# Designing a minibinder for the copper chaperone PCu(A)C

The target is the copper chaperone PCu(A)C from Thermaceae.

Target sequence: MRAIATMFFLALGLGWSQQHQGHGHGGHGGAPSRGPLTPIQLRLIEGWIRQVPSSLRDTTVYLTVRNPLGRDLRLVGASSPVAEMVMLMEDYRETRSGQTIQGMREVKSFLLPKNGQLVLQPGGKHLMLMGLKRPLKEGERLPIRLIFEGEQEAALELKVERR

Starting minibinder: MIKLLNKKDKEEIPDNVIDVIKDILEGKYKLGGIQFPKDKGEIGSIIPKEEEENVKVYVFIKKEGEDLPSAKITLTLNKETNEIEEVKPN

Folding the sequences together gives this model.
């Protein structure tokens, strides 16, 4: 137990969350998955990153994307250079012992059907950016990379909004 | 009254963690002499996340009447015993 639990690191600025190079560790058979993912193009219908008070280092991302490809896609992850981690989230309600539990849970994937849409909106599904490396300003545009099963990625740019 | 957010196919938030969250919301929990949170609040969301060696529970807290969380508490649990090994703000 420690008295200084209010520290949030920190690291600002020195600039690289990019770490390594696999050079110190290479040679283990399983190649690191640092190789490039195969880019795919989706159609962004709308999306934004919610601005939160600077006392928080986590926020939500909402978006709607259309899959113009002729195959189903399964979103299994996401990333952004402004956050340490991104979680896929789904709202959840359940009654336990006569009490309603309202909440959200991390899920492993979202289906994006062929010729269909994936809708992440308030009250439903969303991405959560965890560990923001700095406060976000309303109006700035930030990259969000969607990672799909089969080593595929789509690069998006979303605006920080106060909504 | 405390509303628990998020339950999967089995209970993922142990009772001892729920008790600590209640103490936090009532301003009764202390870590290192510092009380968390300093003012009463409401749970915005509770997010359990299993990791290789432990379980993290992220507790987002909002002020009464507000829609956005203003604070986060992270609990680190022992994966086998569910004992709380660390509680840190933000």
């Amino acid at each position: 137990m420690r008295a200084i639990a209010t520290m949030f690191f920190l690291a600002l600025g020195l600039g690289w969350s990019q770490q390594h190079q696999g050079h110190g560790h290479g040679g283990h058979g399983g190649a690191p998955s640092r190789g490039p993912l195969t880019p795919i193009q989706l159609r962004l219908i709308e999306g934004w990153i919610r601005q939160v008070p600077s006392s928080l280092r986590d926020t939500t991302v909402y978006l709607t994307v259309r899959n113009p490809l002729g195959r189903d896609l399964r979103l299994v992850g996401a990333s952004s250079p402004v956050a340490e981690m991104v979680m896929l989230m789904e709202d959840y309600r359940e009654t336990r012992s006569g009490q309603t539990i309202q909440g959200m849970r991390e899920v492993k994937s979202f289906l994006l059907p062929k010729n269909g849409q994936l809708v992440l909106q308030p009250g439903g599904k969303h991405l959560m950016l965890m560990g923001l490396k700095r406060p976000l300003k309303e109006g700035e545009r930030l990259p969000i990379r969607l990672i799909f099963e089969g080593e595929q990625e789509a690069a998006l740019e979303l605006k920080v909004e106060r909504r | 009254m405390i509303k628990l957010l998020n339950k999967k196919d089995k209970e993922e938030i142990p009772d001892n963690v729920i008790d600590v969250i209640k103490d936090i919301l009532e301003g009764k929990y202390k870590l290192g002499g510092i009380q968390f949170p300093k003012d009463k609040g409401e749970i915005g969301s509770i997010i359990p996340k299993e990791e290789e060696e432990n379980v993290k529970v992220y507790v987002f807290i909002k002020k009464e009447g507000e829609d956005l969380p203003s604070a986060k508490i992270t609990l680190t649990l022992n994966k086998e015993t569910n004992e709380i090994e660390e509680v840190k703000p933000n």

All structures and outcomes here come from prediction, not from measurements of binding.

## Candidate 1

Problem: What does I2->F/L5->I/K8->M/Y58->L do to the binder? L5 lies against the target's Q102 and G103, and Y58 against its M130. I2 and K8 lack steady contacts.

Solution: The predicted effect is negative, and no reliable complex emerges. Losing the aromatic ring beside M130 may matter, but the substitutions cannot be separated.

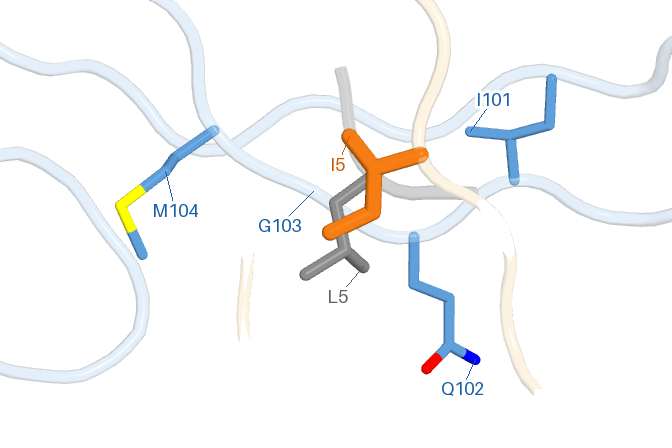
L5->I on the earlier pose near Q102 and G103, with the old side chain gray, the new orange and target residues blue. In every panel, a dashed line is a polar contact in that particular model; the text goes by what most predictions agree on, which may be fewer bonds.

## Candidate 2

Problem: How does M1->H/N6->S/L31->F/V87->T fare? Only N6 reaches the target, grazing Y92, I101, Q102 and R105.

Solution: The prediction is essentially unchanged. The binder shifts and no new residue holds a contact, suggesting these positions contribute little.

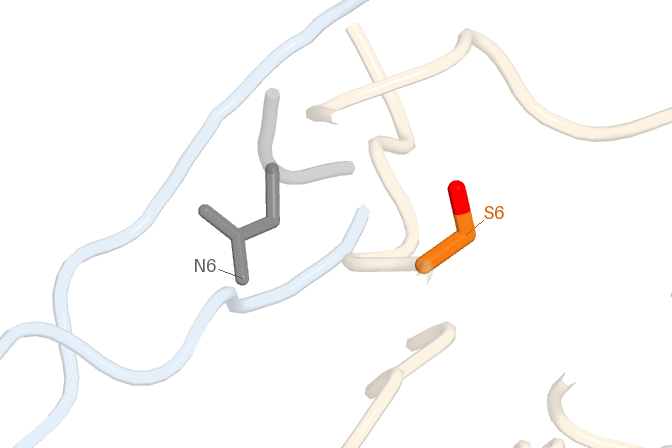
N6->S, with no target residue close enough to draw.

## Candidate 3

Problem: Binder S70, in strand 3, makes a backbone hydrogen bond to target S55. What follows from S70->K?

Solution: The predicted effect is neutral. The bond survives a shift in pose, probably because a backbone bond depends little on the side chain.

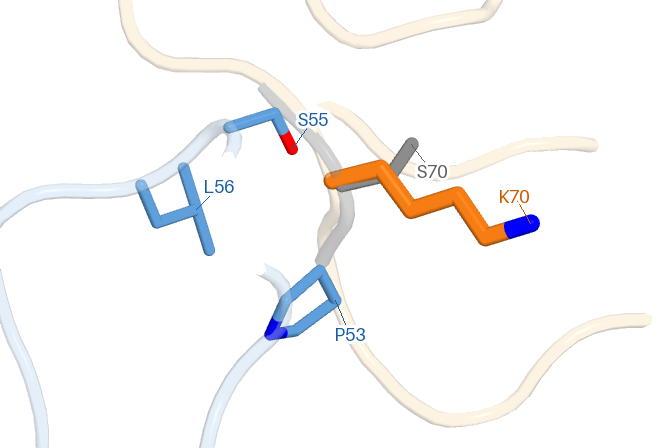
S70->K near the target's P53, S55 and L56.

## Candidate 4

Problem: What about L5->N, at the helix 1 leucine touching the target's Q102 and G103?

Solution: The design comes out about level. The pose moves and N5 has no lasting partner, so the leucine's packing appears dispensable.

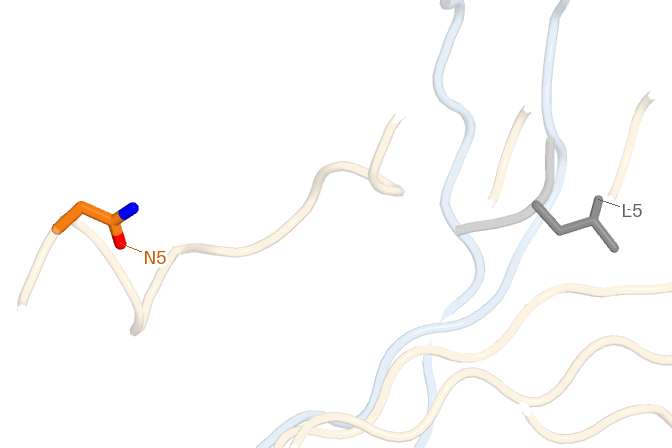
L5->N, with no target residue within drawing range.

## Candidate 5

Problem: What comes of N6->S/S70->D/E83->S/P89->V? N6 skims the target and S70 bonds to its S55, while the other two have no steady partners.

Solution: The prediction hardly moves. D70 keeps the backbone bond, and binder P69 meets target L56 in a shifted pose. Position 70 seems to tolerate either charge.

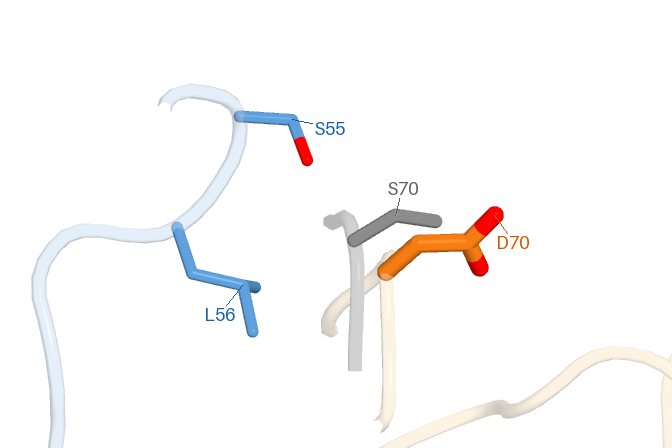
S70->D beside the target's S55 and L56.

## Candidate 6

Problem: In the binder's sheet, I47 touches the target's M89 and M128, and F60 its D58 and M128. What does I47->L/F60->Y do?

Solution: The predicted effect is positive, making this the best design so far. L47 settles among the target's M87, M89 and M104. Y60 keeps the ring's contacts, reaches M104 and hydrogen-bonds to D58. As the pose shifts, binder S45 loses its packing with M104, while binder I46 gains a backbone-to-backbone bond with target Q102. Leucine plausibly suits the flexible, nonpolar methionines and tyrosine's hydroxyl the aspartate, though neither substitution is tested alone.

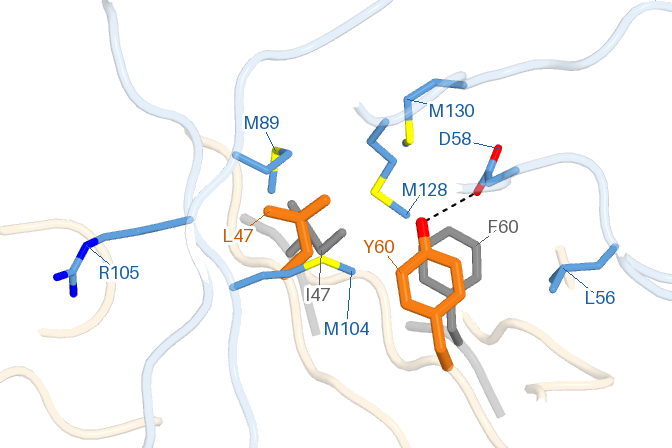
I47->L/F60->Y among the target's D58, M89, M104 and M128.

## Candidate 7

Problem: How does L47->I/L68->E/P69->F/A71->D compare? Binder L47 sits among the target's methionines, L68 meets its R50, P69 rests against its L56, and A71 brushes that leucine.

Solution: The predicted effect is strongly negative, with no dependable pose. Isoleucine worked at 47 in the starting design, so the disturbed loop or the new charge near L56 seems likelier to be responsible.

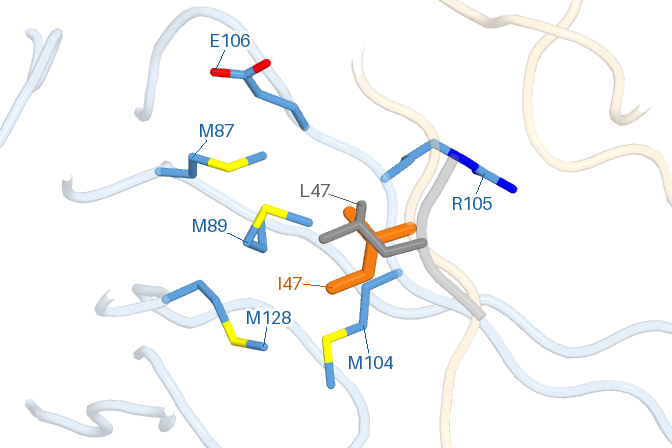
L47->I near the target's M87, M89 and M104.

## Candidate 8

Problem: What happens with I18->L/K22->E/L47->Q/A71->D? Binder I18 contacts target I101, K22 grazes Q99, L47 meets the methionines and A71 grazes L56.

Solution: A large negative effect is predicted, and the binder cannot be placed with confidence. Polar groups facing nonpolar surfaces may be costly. A71->D recurs from candidate 7, but is never isolated.

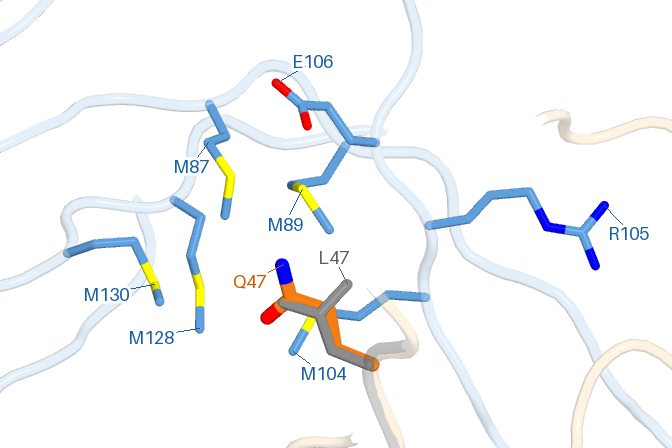
L47->Q beside the target's M87, M89 and M104.

## Candidate 9

Problem: Binder K49 lies along the target's M85 and M87 and forms a salt bridge with its E106. What does K49->R change?

Solution: The predicted effect is negligible. R49 loses M85 but keeps M87 and the salt bridge, so either long, basic side chain seems to serve.

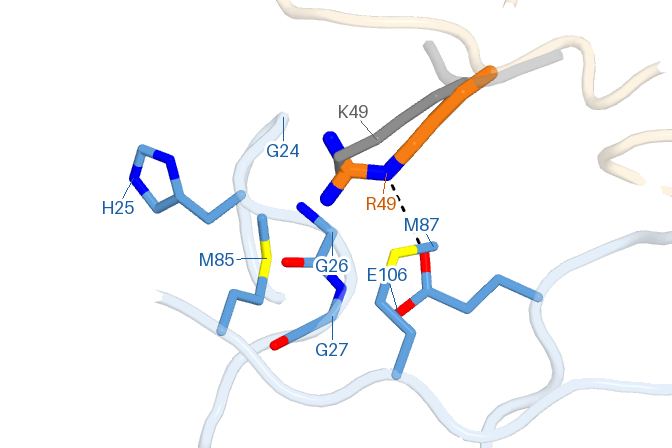
K49->R near the target's M85, M87 and E106.

## Candidate 10

Problem: What is the effect of G44->A, at a strand 1 glycine that just reaches target Q102?

Solution: It is predicted to be positive, and this becomes the best design so far. A44 still only grazes Q102, but the pose shifts. Binder K22 now touches target S97 and hydrogen-bonds to its backbone, and binder I46 meets target I101. Alanine restricts the backbone more than glycine and may steady the strand.

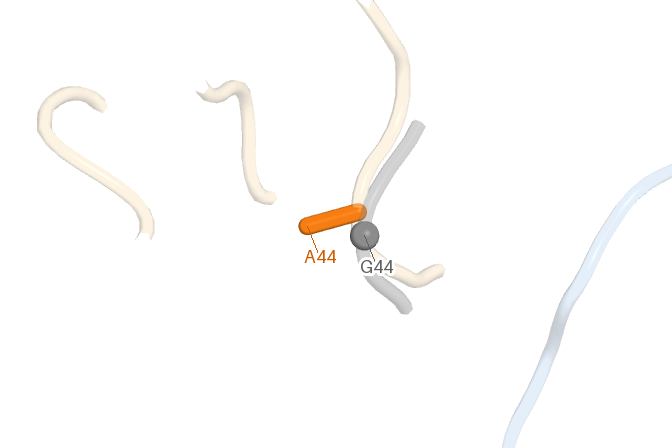
G44->A, with no target residue near enough to show.

## Candidate 11

Problem: Where does D9->S/E11->S/L68->G/S70->K lead? Binder D9 has no steady partner, E11 skims the target's Y92, E94 and R105, L68 touches its R50, and S70 bonds to its S55.

Solution: The predicted effect is positive, and all four substitutions carry forward. S9 and S11 behave like their predecessors, G68 only brushes R50, and K70 trades the S55 bond for packing against P53. In the shifted pose, binder Y60 gains target L56, while binder K22 loses S97 and Q99. Glycine may let the loop reseat, but no substitution earns individual credit. S70->K alone was neutral earlier.

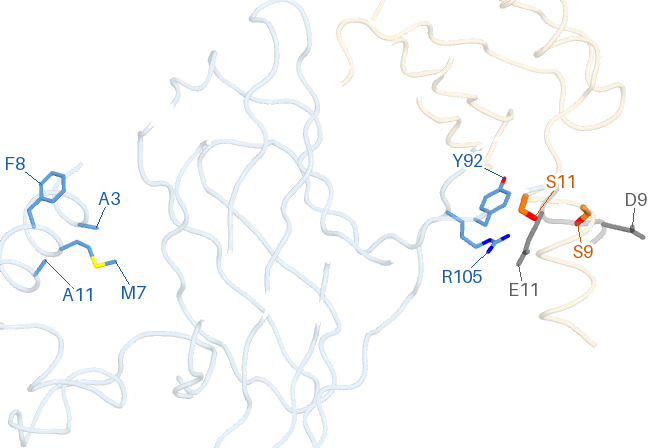
E11->S/D9->S, with target residues including Y92 and R105.

## Candidate 12

Problem: What does S11->E/I18->L/E50->Y/G68->E bring? Binder S11 grazes the target's Y92, E94 and R105, I18 contacts its I101, and G68 brushes its R50. E50 has no steady partner.

Solution: The predicted effect is negative. E11 stays marginal and Y50 finds no partner. L18 adds target R96, and E68 touches P53 and forms a salt bridge with R162. However, binder P69 and K70 lose their packing with L56 and P53, which may outweigh those gains.

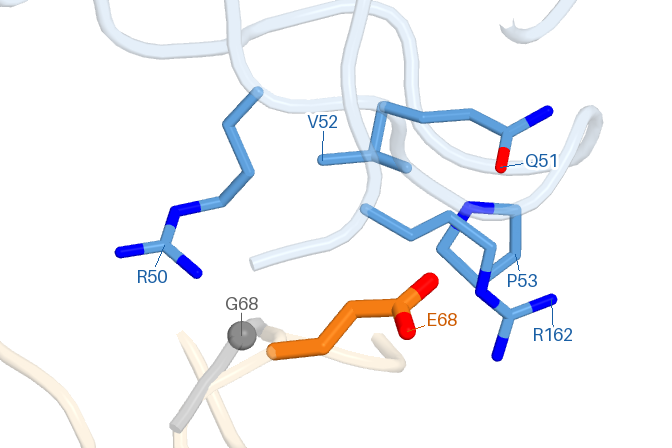
G68->E near the target's R50, P53 and R162.

## Candidate 13

Problem: Binder S45 lightly contacts target Q102 to M104. Y60 touches the target's L56, D58, M104 and M128 and hydrogen-bonds to D58. How does S45->A/Y60->F fare?

Solution: The prediction turns sharply negative, leaving no trustworthy complex. Losing the bond to D58 is a plausible cause, but the starting design docked with F60, so S45->A or the changed context probably matters too.

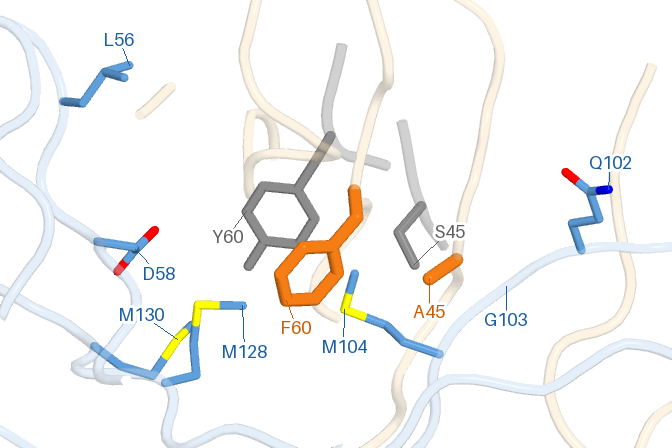
Y60->F/S45->A near the target's D58, Q102, M104 and M128.

## Candidate 14

Problem: What results from K7->R/L47->Q? Binder K7 now lacks a steady contact, and L47 touches the target's M89 and M104.

Solution: A negative effect is predicted. R7 finds no partner, while Q47 meets the same methionines. Its polar amide probably suits them less well than leucine does.

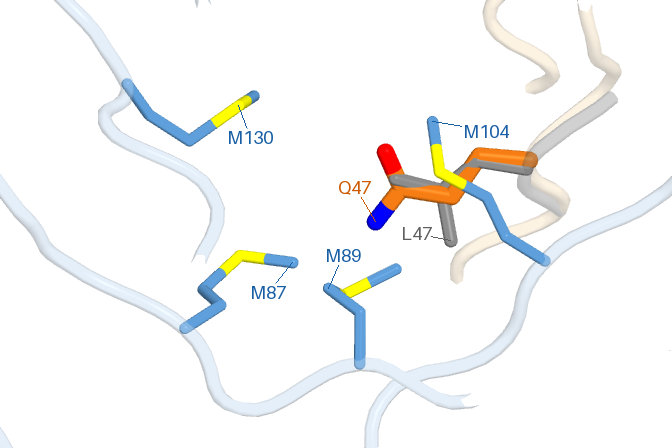
L47->Q among the target's M87, M89, M104 and M130.

## Candidate 15

Problem: Binder I18, in helix 2, contacts target I101, and A71 brushes target L56. What does I18->A/A71->K do?

Solution: The predicted effect is negative. A18 touches target R96 instead of I101, which binder I46 picks up, and K71 still only brushes L56. Alanine may be too small to replace isoleucine's packing, though the lysine could share the blame.

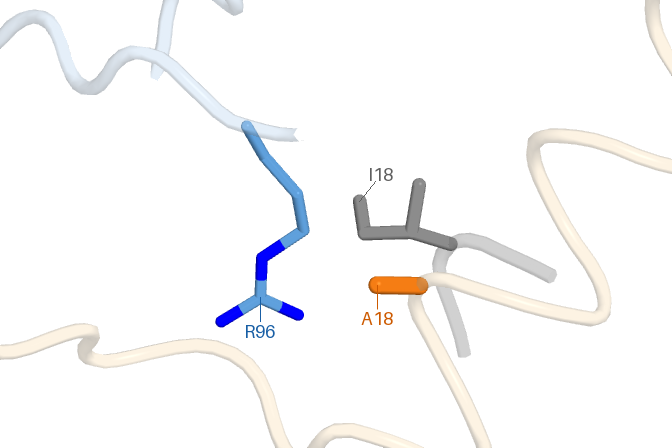
I18->A beside the target's R96.

## Candidate 16

Problem: How does D15->Y/K49->V/D67->S/N90->V compare? Binder D15 forms a salt bridge with target R96, and K49 lies against M87. D67 grazes the target's R50 and R163, and N90 its S55.

Solution: On balance the predicted effect is negative. The pose shifts, Y15 touches R96 without a charge pair, V49 loses contact and V90 stays marginal. S67 hydrogen-bonds to R50 and the backbone of R163, apparently too little to compensate.

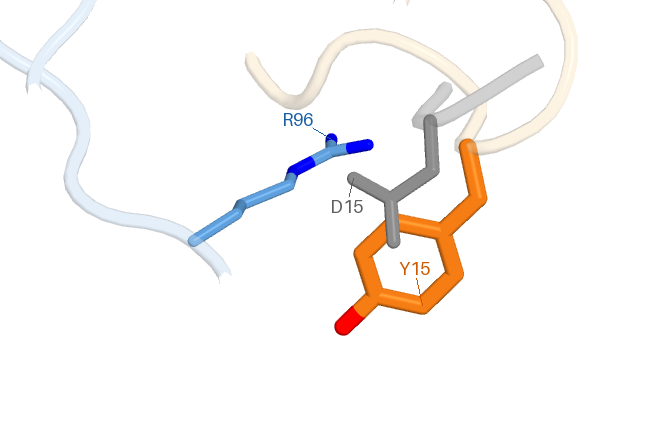
D15->Y next to the target's R96.

## Candidate 17

Problem: What follows from K22->V/Y60->D? Binder K22 just reaches target Q99, while Y60 spans the target's L56, D58, M104 and M128.

Solution: The predicted effect is strongly negative, and no credible pose remains. Aspartate removes the ring and would put a like charge beside D58, making it the likelier cause.

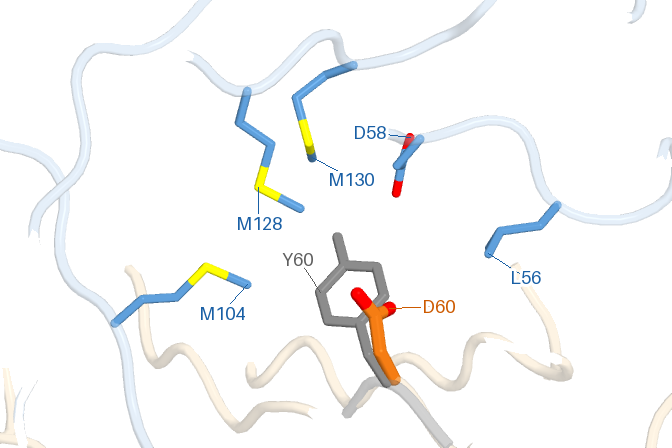
Y60->D on the earlier pose, near the target's L56, D58, M104 and M128.

## What this target wants

Candidate 11 is the best overall, with a confidently modelled interface and a predicted outcome far better than the start. It carries D9->S/E11->S/G44->A/I47->L/F60->Y/L68->G/S70->K.

Final sequence: MIKLLNKKSKSEIPDNVIDVIKDILEGKYKLGGIQFPKDKGEIASILPKEEEENVKVYVYIKKEGEDGPKAKITLTLNKETNEIEEVKPN

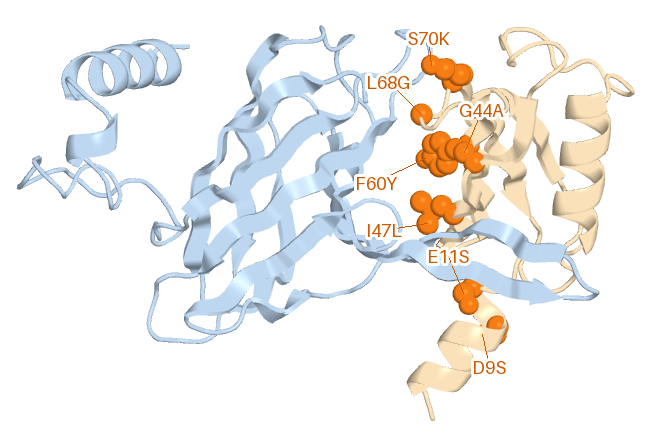
The final complex, with the target pale blue, the binder pale orange and changed side chains as orange spheres.

The predictions favor a nonpolar center on the binder's sheet: leucine at 47 against the target's M89 and M104, and tyrosine at 60, packing with L56, M104 and M128 while hydrogen-bonding to D58. Binder I46 pairs backbones with target Q102 and M104, and alanine is preferred to glycine at nearby 44.

Around this center, the favored design pairs binder D15 with target R96, which I13 also reaches through a backbone bond, and binder K72 with target D58. It sets a bulky nonpolar residue at 18 against I101 and a long basic one at 49 along M87. Binder P69 and K70 rest against the target's L56 and P53.

Although these substitutions came with others, the predictions argue against glutamine at 47, losing tyrosine at 60, charges at 71, shortening 18 or 49, and gaining a salt bridge at the expense of loop packing.